Student: The target is a phage protein from Companilactobacillus: MDMKQVLNIKMVSDSEFKVDVGSDVKERELEFGITDVMYHLVIKYMEYKDMKMTDSNFDKTANEYCSALNNQLHIMHDIKADKGSN

The starting binder is an antibody Fv: VH: EVQLVESGPALVKPTQTLTLTCSFSGFSLSTDGVGVSWIRQPPGKALEWLALILRFQGSDYITYSSSLKTRLTISKDTSKSQVVLTMTNMDPVDTATYYCARVNKENPLSLGDLDLWGRGTLVTVSS VL: QPVLTQPPSASGTPGQRVTISCSGSSSSIGNLLISWYQQVPGTAPKLLIYGSLFRPSGVPDRFSGSKSATSASLAISGLQSEDEADYYCAALVNSSPRRLVFGGGTKLTVL

This is the structural model for those sequences.
Amino acid sequence: MDMKQVLNIKMVSDSEFKVDVGSDVKERELEFGITDVMYHLVIKYMEYKDMKMTDSNFDKTANEYCSALNNQLHIMHDIKADKGSN
Amino acid sequence: EVQLVESGPALVKPTQTLTLTCSFSGFSLSTDGVGVSWIRQPPGKALEWLALILRFQGSDYITYSSSLKTRLTISKDTSKSQVVLTMTNMDPVDTATYYCARVNKENPLSLGDLDLWGRGTLVTVSS
Amino acid sequence: QPVLTQPPSASGTPGQRVTISCSGSSSSIGNLLISWYQQVPGTAPKLLIYGSLFRPSGVPDRFSGSKSATSASLAISGLQSEDEADYYCAALVNSSPRRLVFGGGTKLTVL
Repeated sequence: MDMKQVLNIKMVSDSEFKVDVGSDVKERELEFGITDVMYHLVIKYMEYKDMKMTDSNFDKTANEYCSALNNQLHIMHDIKADKGSN
Repeated sequence: EVQLVESGPALVKPTQTLTLTCSFSGFSLSTDGVGVSWIRQPPGKALEWLALILRFQGSDYITYSSSLKTRLTISKDTSKSQVVLTMTNMDPVDTATYYCARVNKENPLSLGDLDLWGRGTLVTVSS
Repeated sequence: QPVLTQPPSASGTPGQRVTISCSGSSSSIGNLLISWYQQVPGTAPKLLIYGSLFRPSGVPDRFSGSKSATSASLAISGLQSEDEADYYCAALVNSSPRRLVFGGGTKLTVL
């Protein structure tokens, strides 16, 4: 079985990205892939800060990452709705 | 060396417009996740956030204190490594030390952090 | 706009552990990324804690942050005389657009 391309992210410039979702990708497939990436980001950050890999430490760090994602989504929306820049 | 320095008038008369310049070195406002914020502190009182300009995914994101929004304008000149804050209709209650500080989002958890501050400049508003 | 409330003062003796709280007015603070700043009198503030829990490089591990659904706390263990300063919590609050808000500050006295 060939691997299925779900998401292609290319850096167009230092701060700009082009995002393409595969044409035959189900919404569930995309969401699981993104969640897998977010999980690994949380684990990598805990390793970077030399945290013990306990359930409690994961819960705290993951909760702060959820708060951070919420901030970033709202900033993206503000920019696209032209609320923050004017 | 990474640093920020505030400059502007030490004395402003009521109703005048204050213009403050934050001159910085060692970083760029074209870098995603990097920005500058202005904060003031009246003598003996709490810190009060004024404005932010932040580079976010190829765009500049600008936001202001809700109570002061109509009096504030923040802008940048990337070629001069400067950020400018303009505050209109100054009043004696606006007497404060004004700081500029760097926002440096290295990861999602540091968004909005002011990791490096200028030494501040005192602005007195008096007739 | 959410308000971050801190006690106006706190005190301790050298070697003790002191906590400083930061609470939200009408919304859950648990959804906010809390930062803490130290301001020694006559100087600019310095970042102590970001992401509610984490220390930047160069900040001693006797400073720690924690957060619950309703409050955030800065803890200082092994209190030293040089810890005498003003302490501020801050966060980007849930508004459109996002705004940075500081708490009212806590003056820590070391006896």

Where do they meet?

Tutor: Mostly along the target's helices, from Y45 to I79, with a loop contact at S15. HC and LC mark the antibody's heavy and light chains, each numbered sequentially; unprefixed residues are the target's. All structures and effects here are computer predictions, with no lab measurement behind them.

Student: What's your best estimate for HC K105→F in the first round?

Tutor: It preserves predicted binding, so the start remains the working design. Phenylalanine rests against Q72 as lysine does, suggesting that this CDR-H3 contact needs no positive charge.

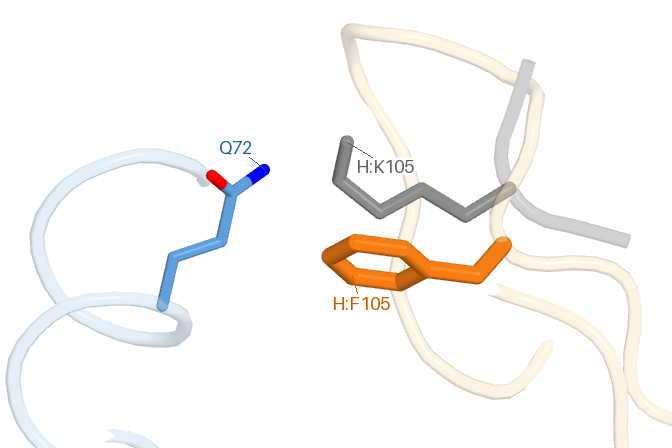
HC K105→F beside Q72, with the old side chain gray, the new one orange and the target blue. The close-ups each come from a single predicted structure, whose polar contacts are dashed; a bond that most other predictions lack is treated as absent in the text.

Student: What's the verdict on HC Y61→M?

Tutor: Unfavorable: far weaker predicted binding. This CDR-H2 tyrosine lies against I75, D78, I79 and G84 and hydrogen-bonds to D78, so we keep it. The methionine variant can't be placed reliably, leaving its contacts unknown.

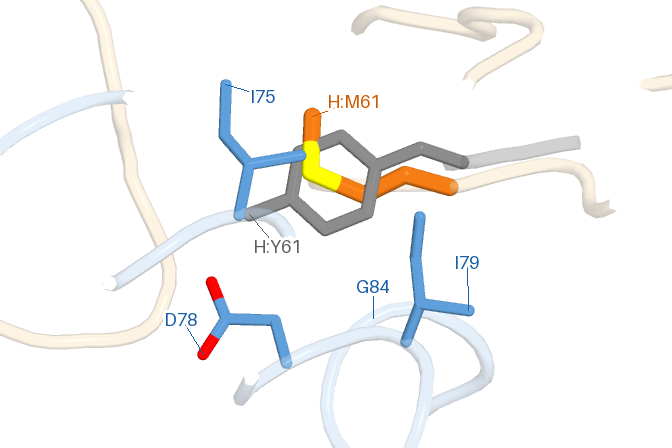
HC Y61→M with target I75, D78, I79 and G84.

Student: How is binding affected by LC L53→V?

Tutor: Hardly at all, in the model. Leucine in CDR-L2 meets K60 and E64, while the shorter valine only grazes E64. That packing seems dispensable, but a tie leaves the working design unchanged.

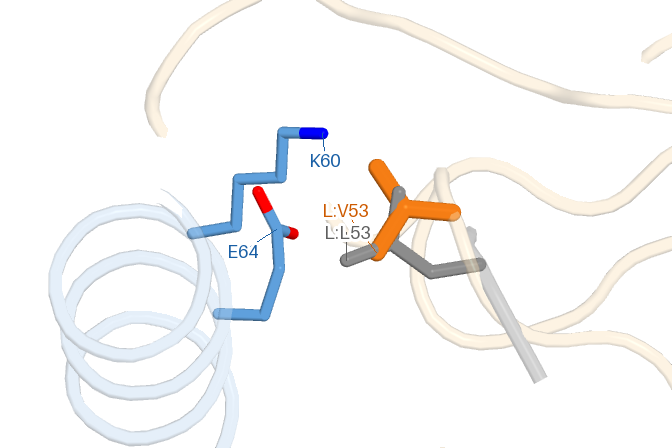
LC L53→V with target K60 and E64.

Student: What happens to binding with HC N107→D?

Tutor: It's predicted to rise, and the change is kept. Asparagine in CDR-H3 only brushes Y45. Aspartate sits against it, hydrogen-bonds to it and forms a salt bridge with K49. A carboxylate plausibly suits this pairing of hydroxyl and positive charge.

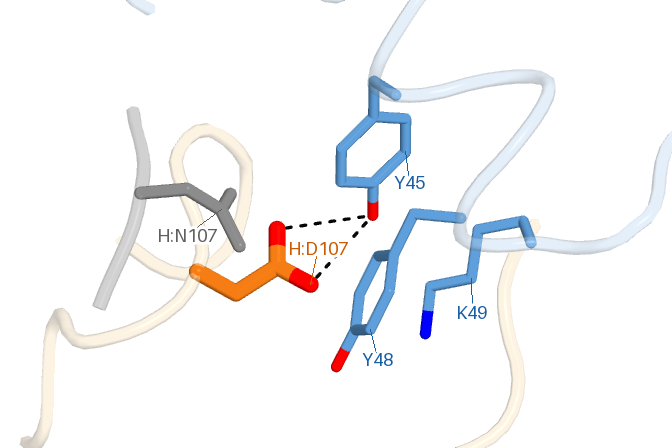
HC N107→D with target Y45, Y48 and K49.

Student: Is LC L92→F going to bind worse?

Tutor: No, about equally, by prediction. Leucine in CDR-L3 skims N71 and I75, and phenylalanine skims only N71. The larger ring finds no extra grip, so leucine stays.

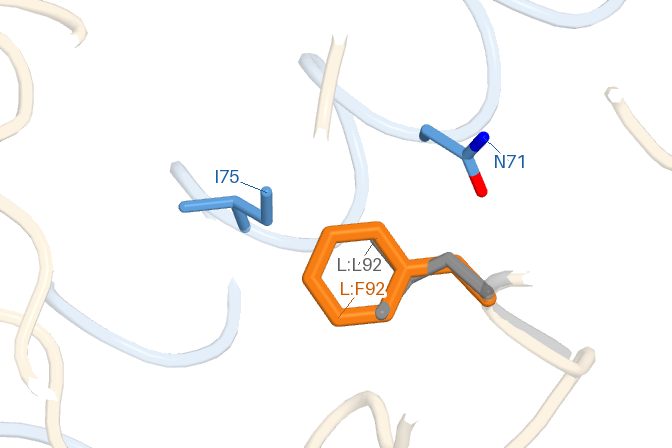
LC L92→F with target N71 and I75.

Student: Does HC L109→R strengthen, weaken or preserve binding?

Tutor: It weakens it, by this estimate, and is dropped. Arginine retains leucine's contacts with Y45 and Y65 but loses E64, despite their opposite charges. Neighboring HC P108 also loses both tyrosines. This aromatic patch probably prefers a nonpolar partner.

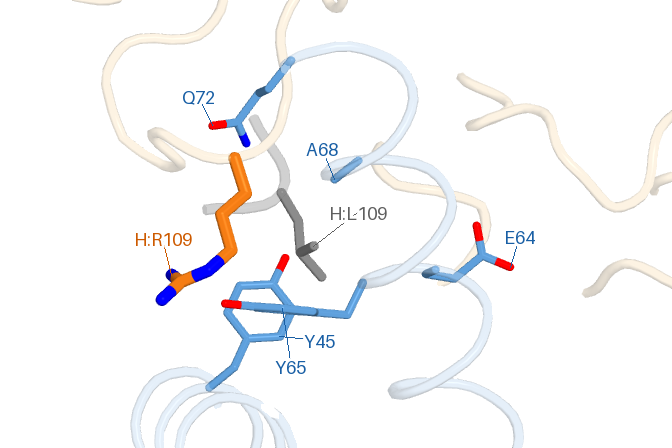
HC L109→R with target Y45, E64, Y65, A68 and Q72.

Student: What's the verdict on HC D107→I?

Tutor: Unfavorable: weaker computed binding, so aspartate stays. Isoleucine touches Y45 and Y48 but cannot make the hydrogen bond or salt bridge. With asparagine also behind aspartate, the negative charge appears useful.

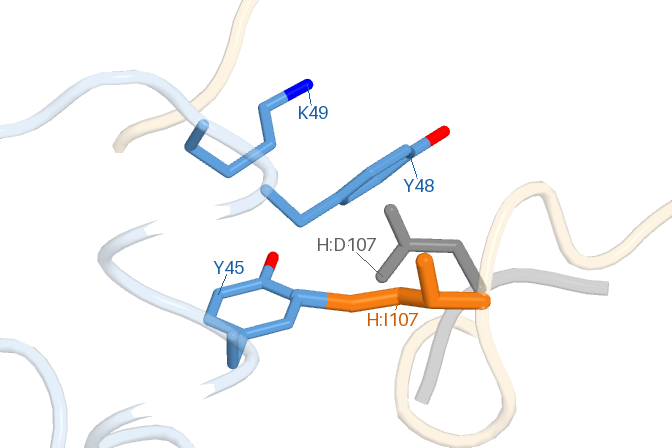
HC D107→I with target Y45, Y48 and K49.

Student: How is binding affected by HC D32→N / HC Q57→M / LC L32→N / LC N94→S?

Tutor: Positively, in the prediction, and all four join the working design. HC N32 in CDR-H1 goes from glancing contact to a backbone hydrogen bond with D14 and packing against S15. HC M57 keeps glutamine's contact with M76 and adds F17, both apt partners for a nonpolar chain.

LC N32 trades faint contact with E64 and S67 for a hydrogen bond to N71, while LC S94 gives up a light touch on N70 and N71. HC R55 and HC G58 also gain hydrogen bonds to S15. No single change can take the credit.

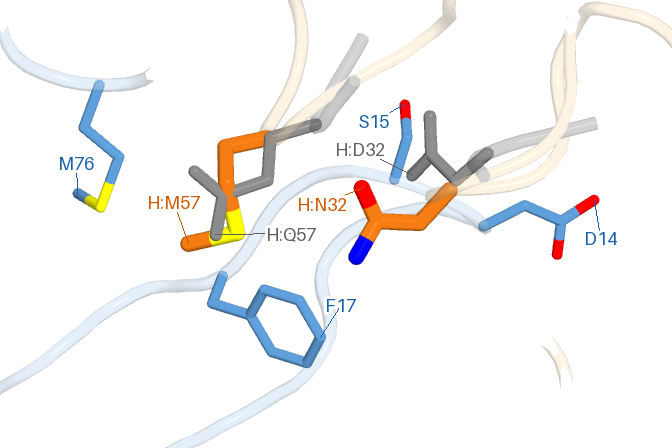
HC Q57→M / HC D32→N with target D14, S15, F17 and M76.

Student: What happens with HC Y61→K?

Tutor: Binding is expected to go down, so tyrosine stays. Lysine forms salt bridges with D78 and D82 but abandons I75, I79 and G84. Since methionine also fares badly, the site probably favors a broad ring that covers the isoleucines while offering D78 a hydroxyl.

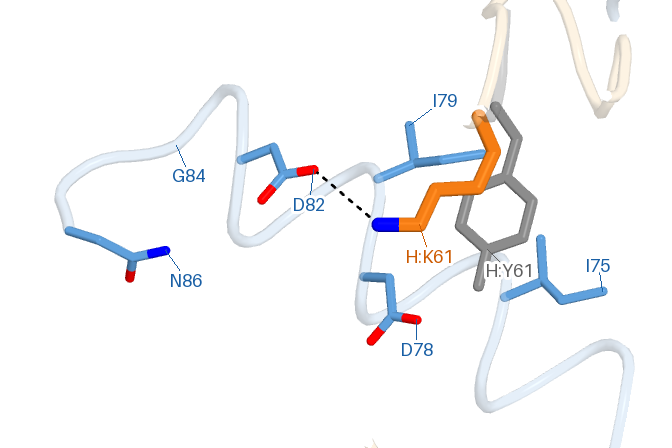
HC Y61→K with target I75, D78, I79, D82, G84 and N86.

Student: Will HC N32→Q bind worse?

Tutor: No, about equally, as modelled. The longer glutamine loses the backbone bond to D14 and only grazes S15, at no evident cost. Asparagine remains.

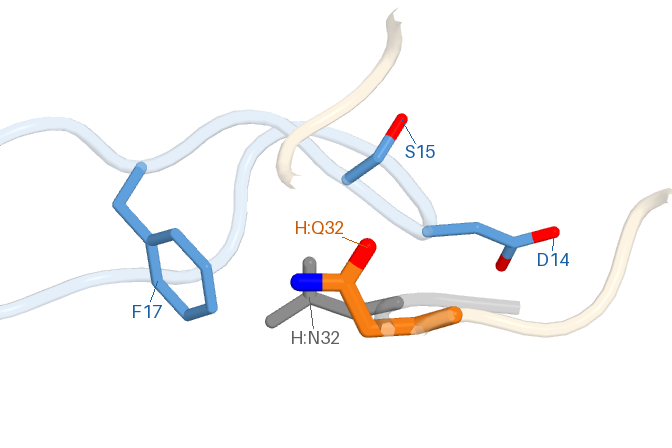
HC N32→Q with target D14, S15 and F17.

Student: And your estimate for HC N32→H?

Tutor: Predicted binding is preserved, and again asparagine remains. Histidine just brushes D14, without the backbone bond or the packing against S15. Both replacements suggest that those contacts aren't essential.

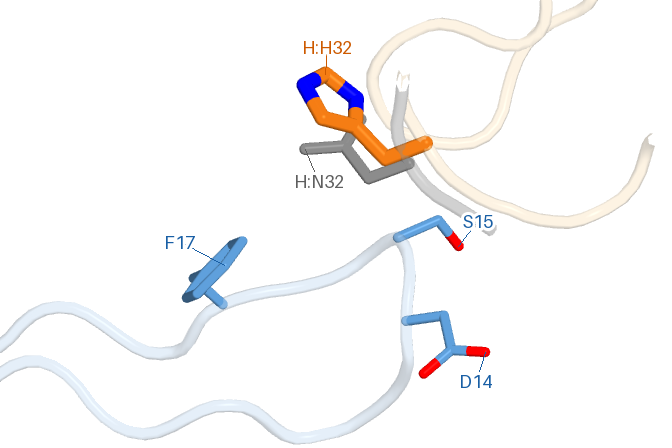
HC N32→H with target D14, S15 and F17.

Student: What's the verdict on HC K105→E?

Tutor: Indifferent: no real change in computed binding, so lysine stays. By now it hydrogen-bonds to Q72, which glutamate scarcely reaches. With both a ring and a reversed charge tolerated, this side chain seems to contribute little.

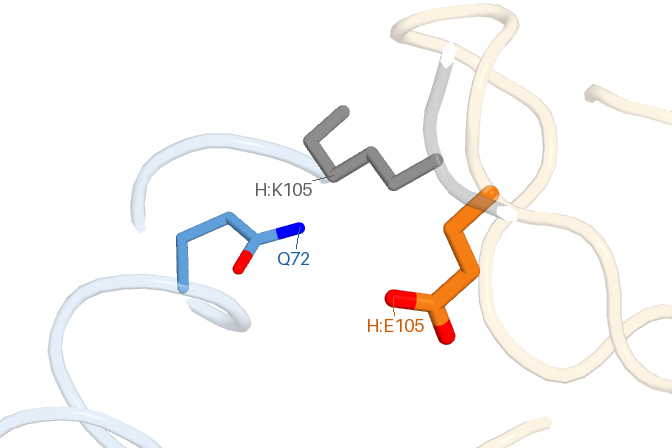
HC K105→E with target Q72.

Student: How does LC N32→T affect binding?

Tutor: It doesn't, really, in the model. Threonine replaces this CDR-L1 hydrogen bond to N71 with slight contacts to E64, S67 and N71. We keep asparagine, though its bond looks optional.

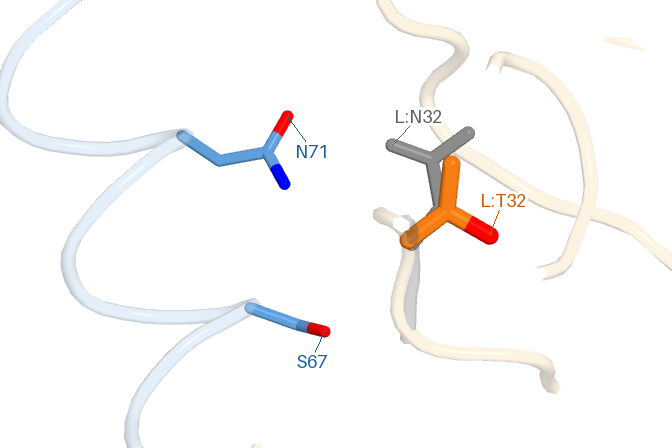
LC N32→T with target S67 and N71.

Student: What happens in the HC P108→M variant?

Tutor: Predicted binding goes up, and methionine enters the working design. Proline meets Y45 and Y65; methionine keeps both and extends to L41 and V42. Its long, flexible side chain probably fills this hydrophobic patch more completely.

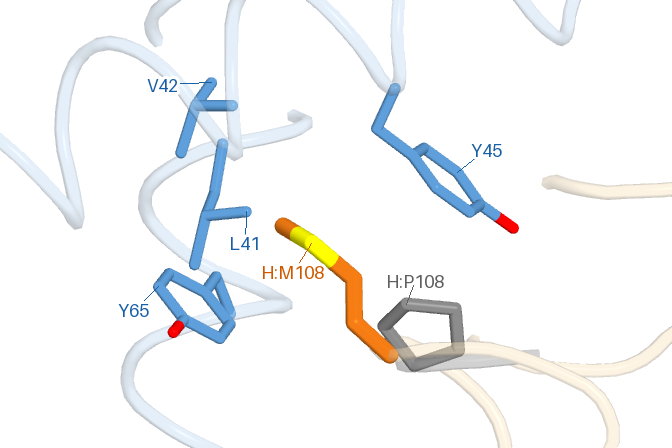
HC P108→M with target L41, V42, Y45 and Y65.

Student: Is LC L53→F going to bind worse?

Tutor: No, the prediction is about equal, so leucine stays. Phenylalanine touches the same K60 and E64, while LC S52 and LC K67 lose packing against E64. As with valine, size seems to matter little here.

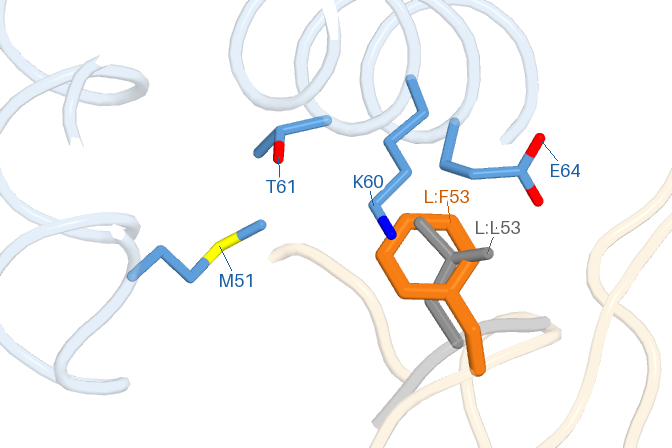
LC L53→F with target M51, K60, T61 and E64.

Student: What's your estimate for HC N32→D / HC R55→Y / HC K105→P / HC M108→P?

Tutor: The set greatly weakens predicted binding and is discarded. HC D32 loses the backbone bond to D14, HC Y55 the hydrogen bond to S15, and HC P105 the one to Q72. HC P108 leaves the hydrophobic patch and merely skims A68 and Q72. Losing methionine plausibly contributes, given its earlier benefit, and two prolines may reshape CDR-H3, but this round can't apportion the blame.

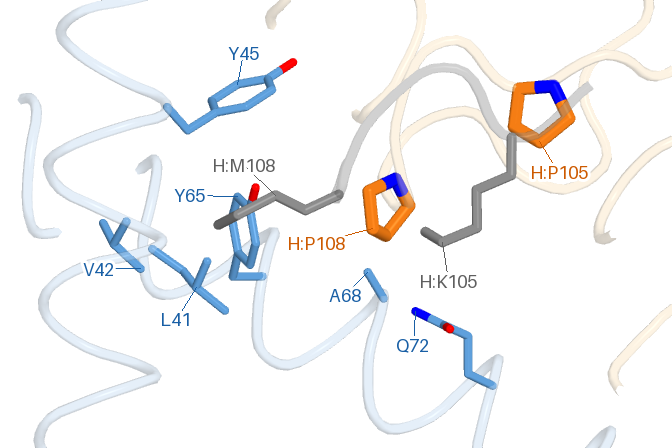
HC M108→P / HC K105→P with target L41, V42, Y45, Y65, A68 and Q72.

Student: What's the verdict on HC S59→N / LC L33→F / LC F54→W / LC S95→R?

Tutor: Unfavorable: much weaker modelled binding, so none is kept. HC N59 retains I79 and adds a hydrogen bond to K83. However, LC F33 loses E64, LC W54 loses Y45, and LC R95 lacks even serine's faint contact with D78. The bulkier rings may fit poorly against the helices, though no change is isolated.

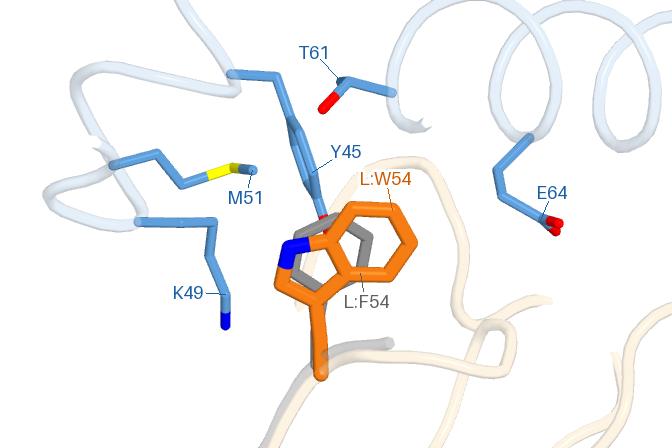
LC F54→W with target Y45, K49, M51, T61 and E64.

Student: Which design comes out best overall?

Tutor: The one carrying HC D32→N / HC Q57→M / HC N107→D / HC P108→M / LC L32→N / LC N94→S. Its predicted binding is far better than the start's, with moderate confidence in the interface: VH: EVQLVESGPALVKPTQTLTLTCSFSGFSLSTNGVGVSWIRQPPGKALEWLALILRFMGSDYITYSSSLKTRLTISKDTSKSQVVLTMTNMDPVDTATYYCARVNKEDMLSLGDLDLWGRGTLVTVSS VL: QPVLTQPPSASGTPGQRVTISCSGSSSSIGNNLISWYQQVPGTAPKLLIYGSLFRPSGVPDRFSGSKSATSASLAISGLQSEDEADYYCAALVSSSPRRLVFGGGTKLTVL

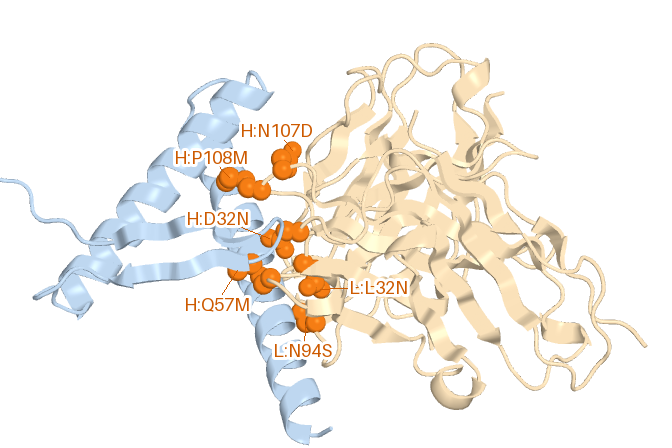
The final complex, with the target pale blue, the binder pale orange and side chains that differ from the start as orange spheres.

Student: So what does this target want from a binder?

Tutor: The predictions favor a CDR-H3 with aspartate at HC 107 near Y45 and K49, although its salt bridge is absent from the final model. Beside it, they favor nonpolar side chains: methionine at HC 108 reaching L41 and V42, and leucine at HC 109 against Y45 and Y65. They also favor tyrosine at HC 61, covering I75 and I79 while bonding to D78.

HC N32, HC M57, LC N32 and LC S94 are supported only as a group, and HC 32, HC 105, LC 32, LC 53 and LC 92 tolerate the single changes tried. The predictions argue against trading packing for positive charge at HC 61 or HC 109, against methionine at HC 61, and against isoleucine at HC 107. More tentatively, they discourage added prolines in CDR-H3 and larger rings at LC 33 and LC 54.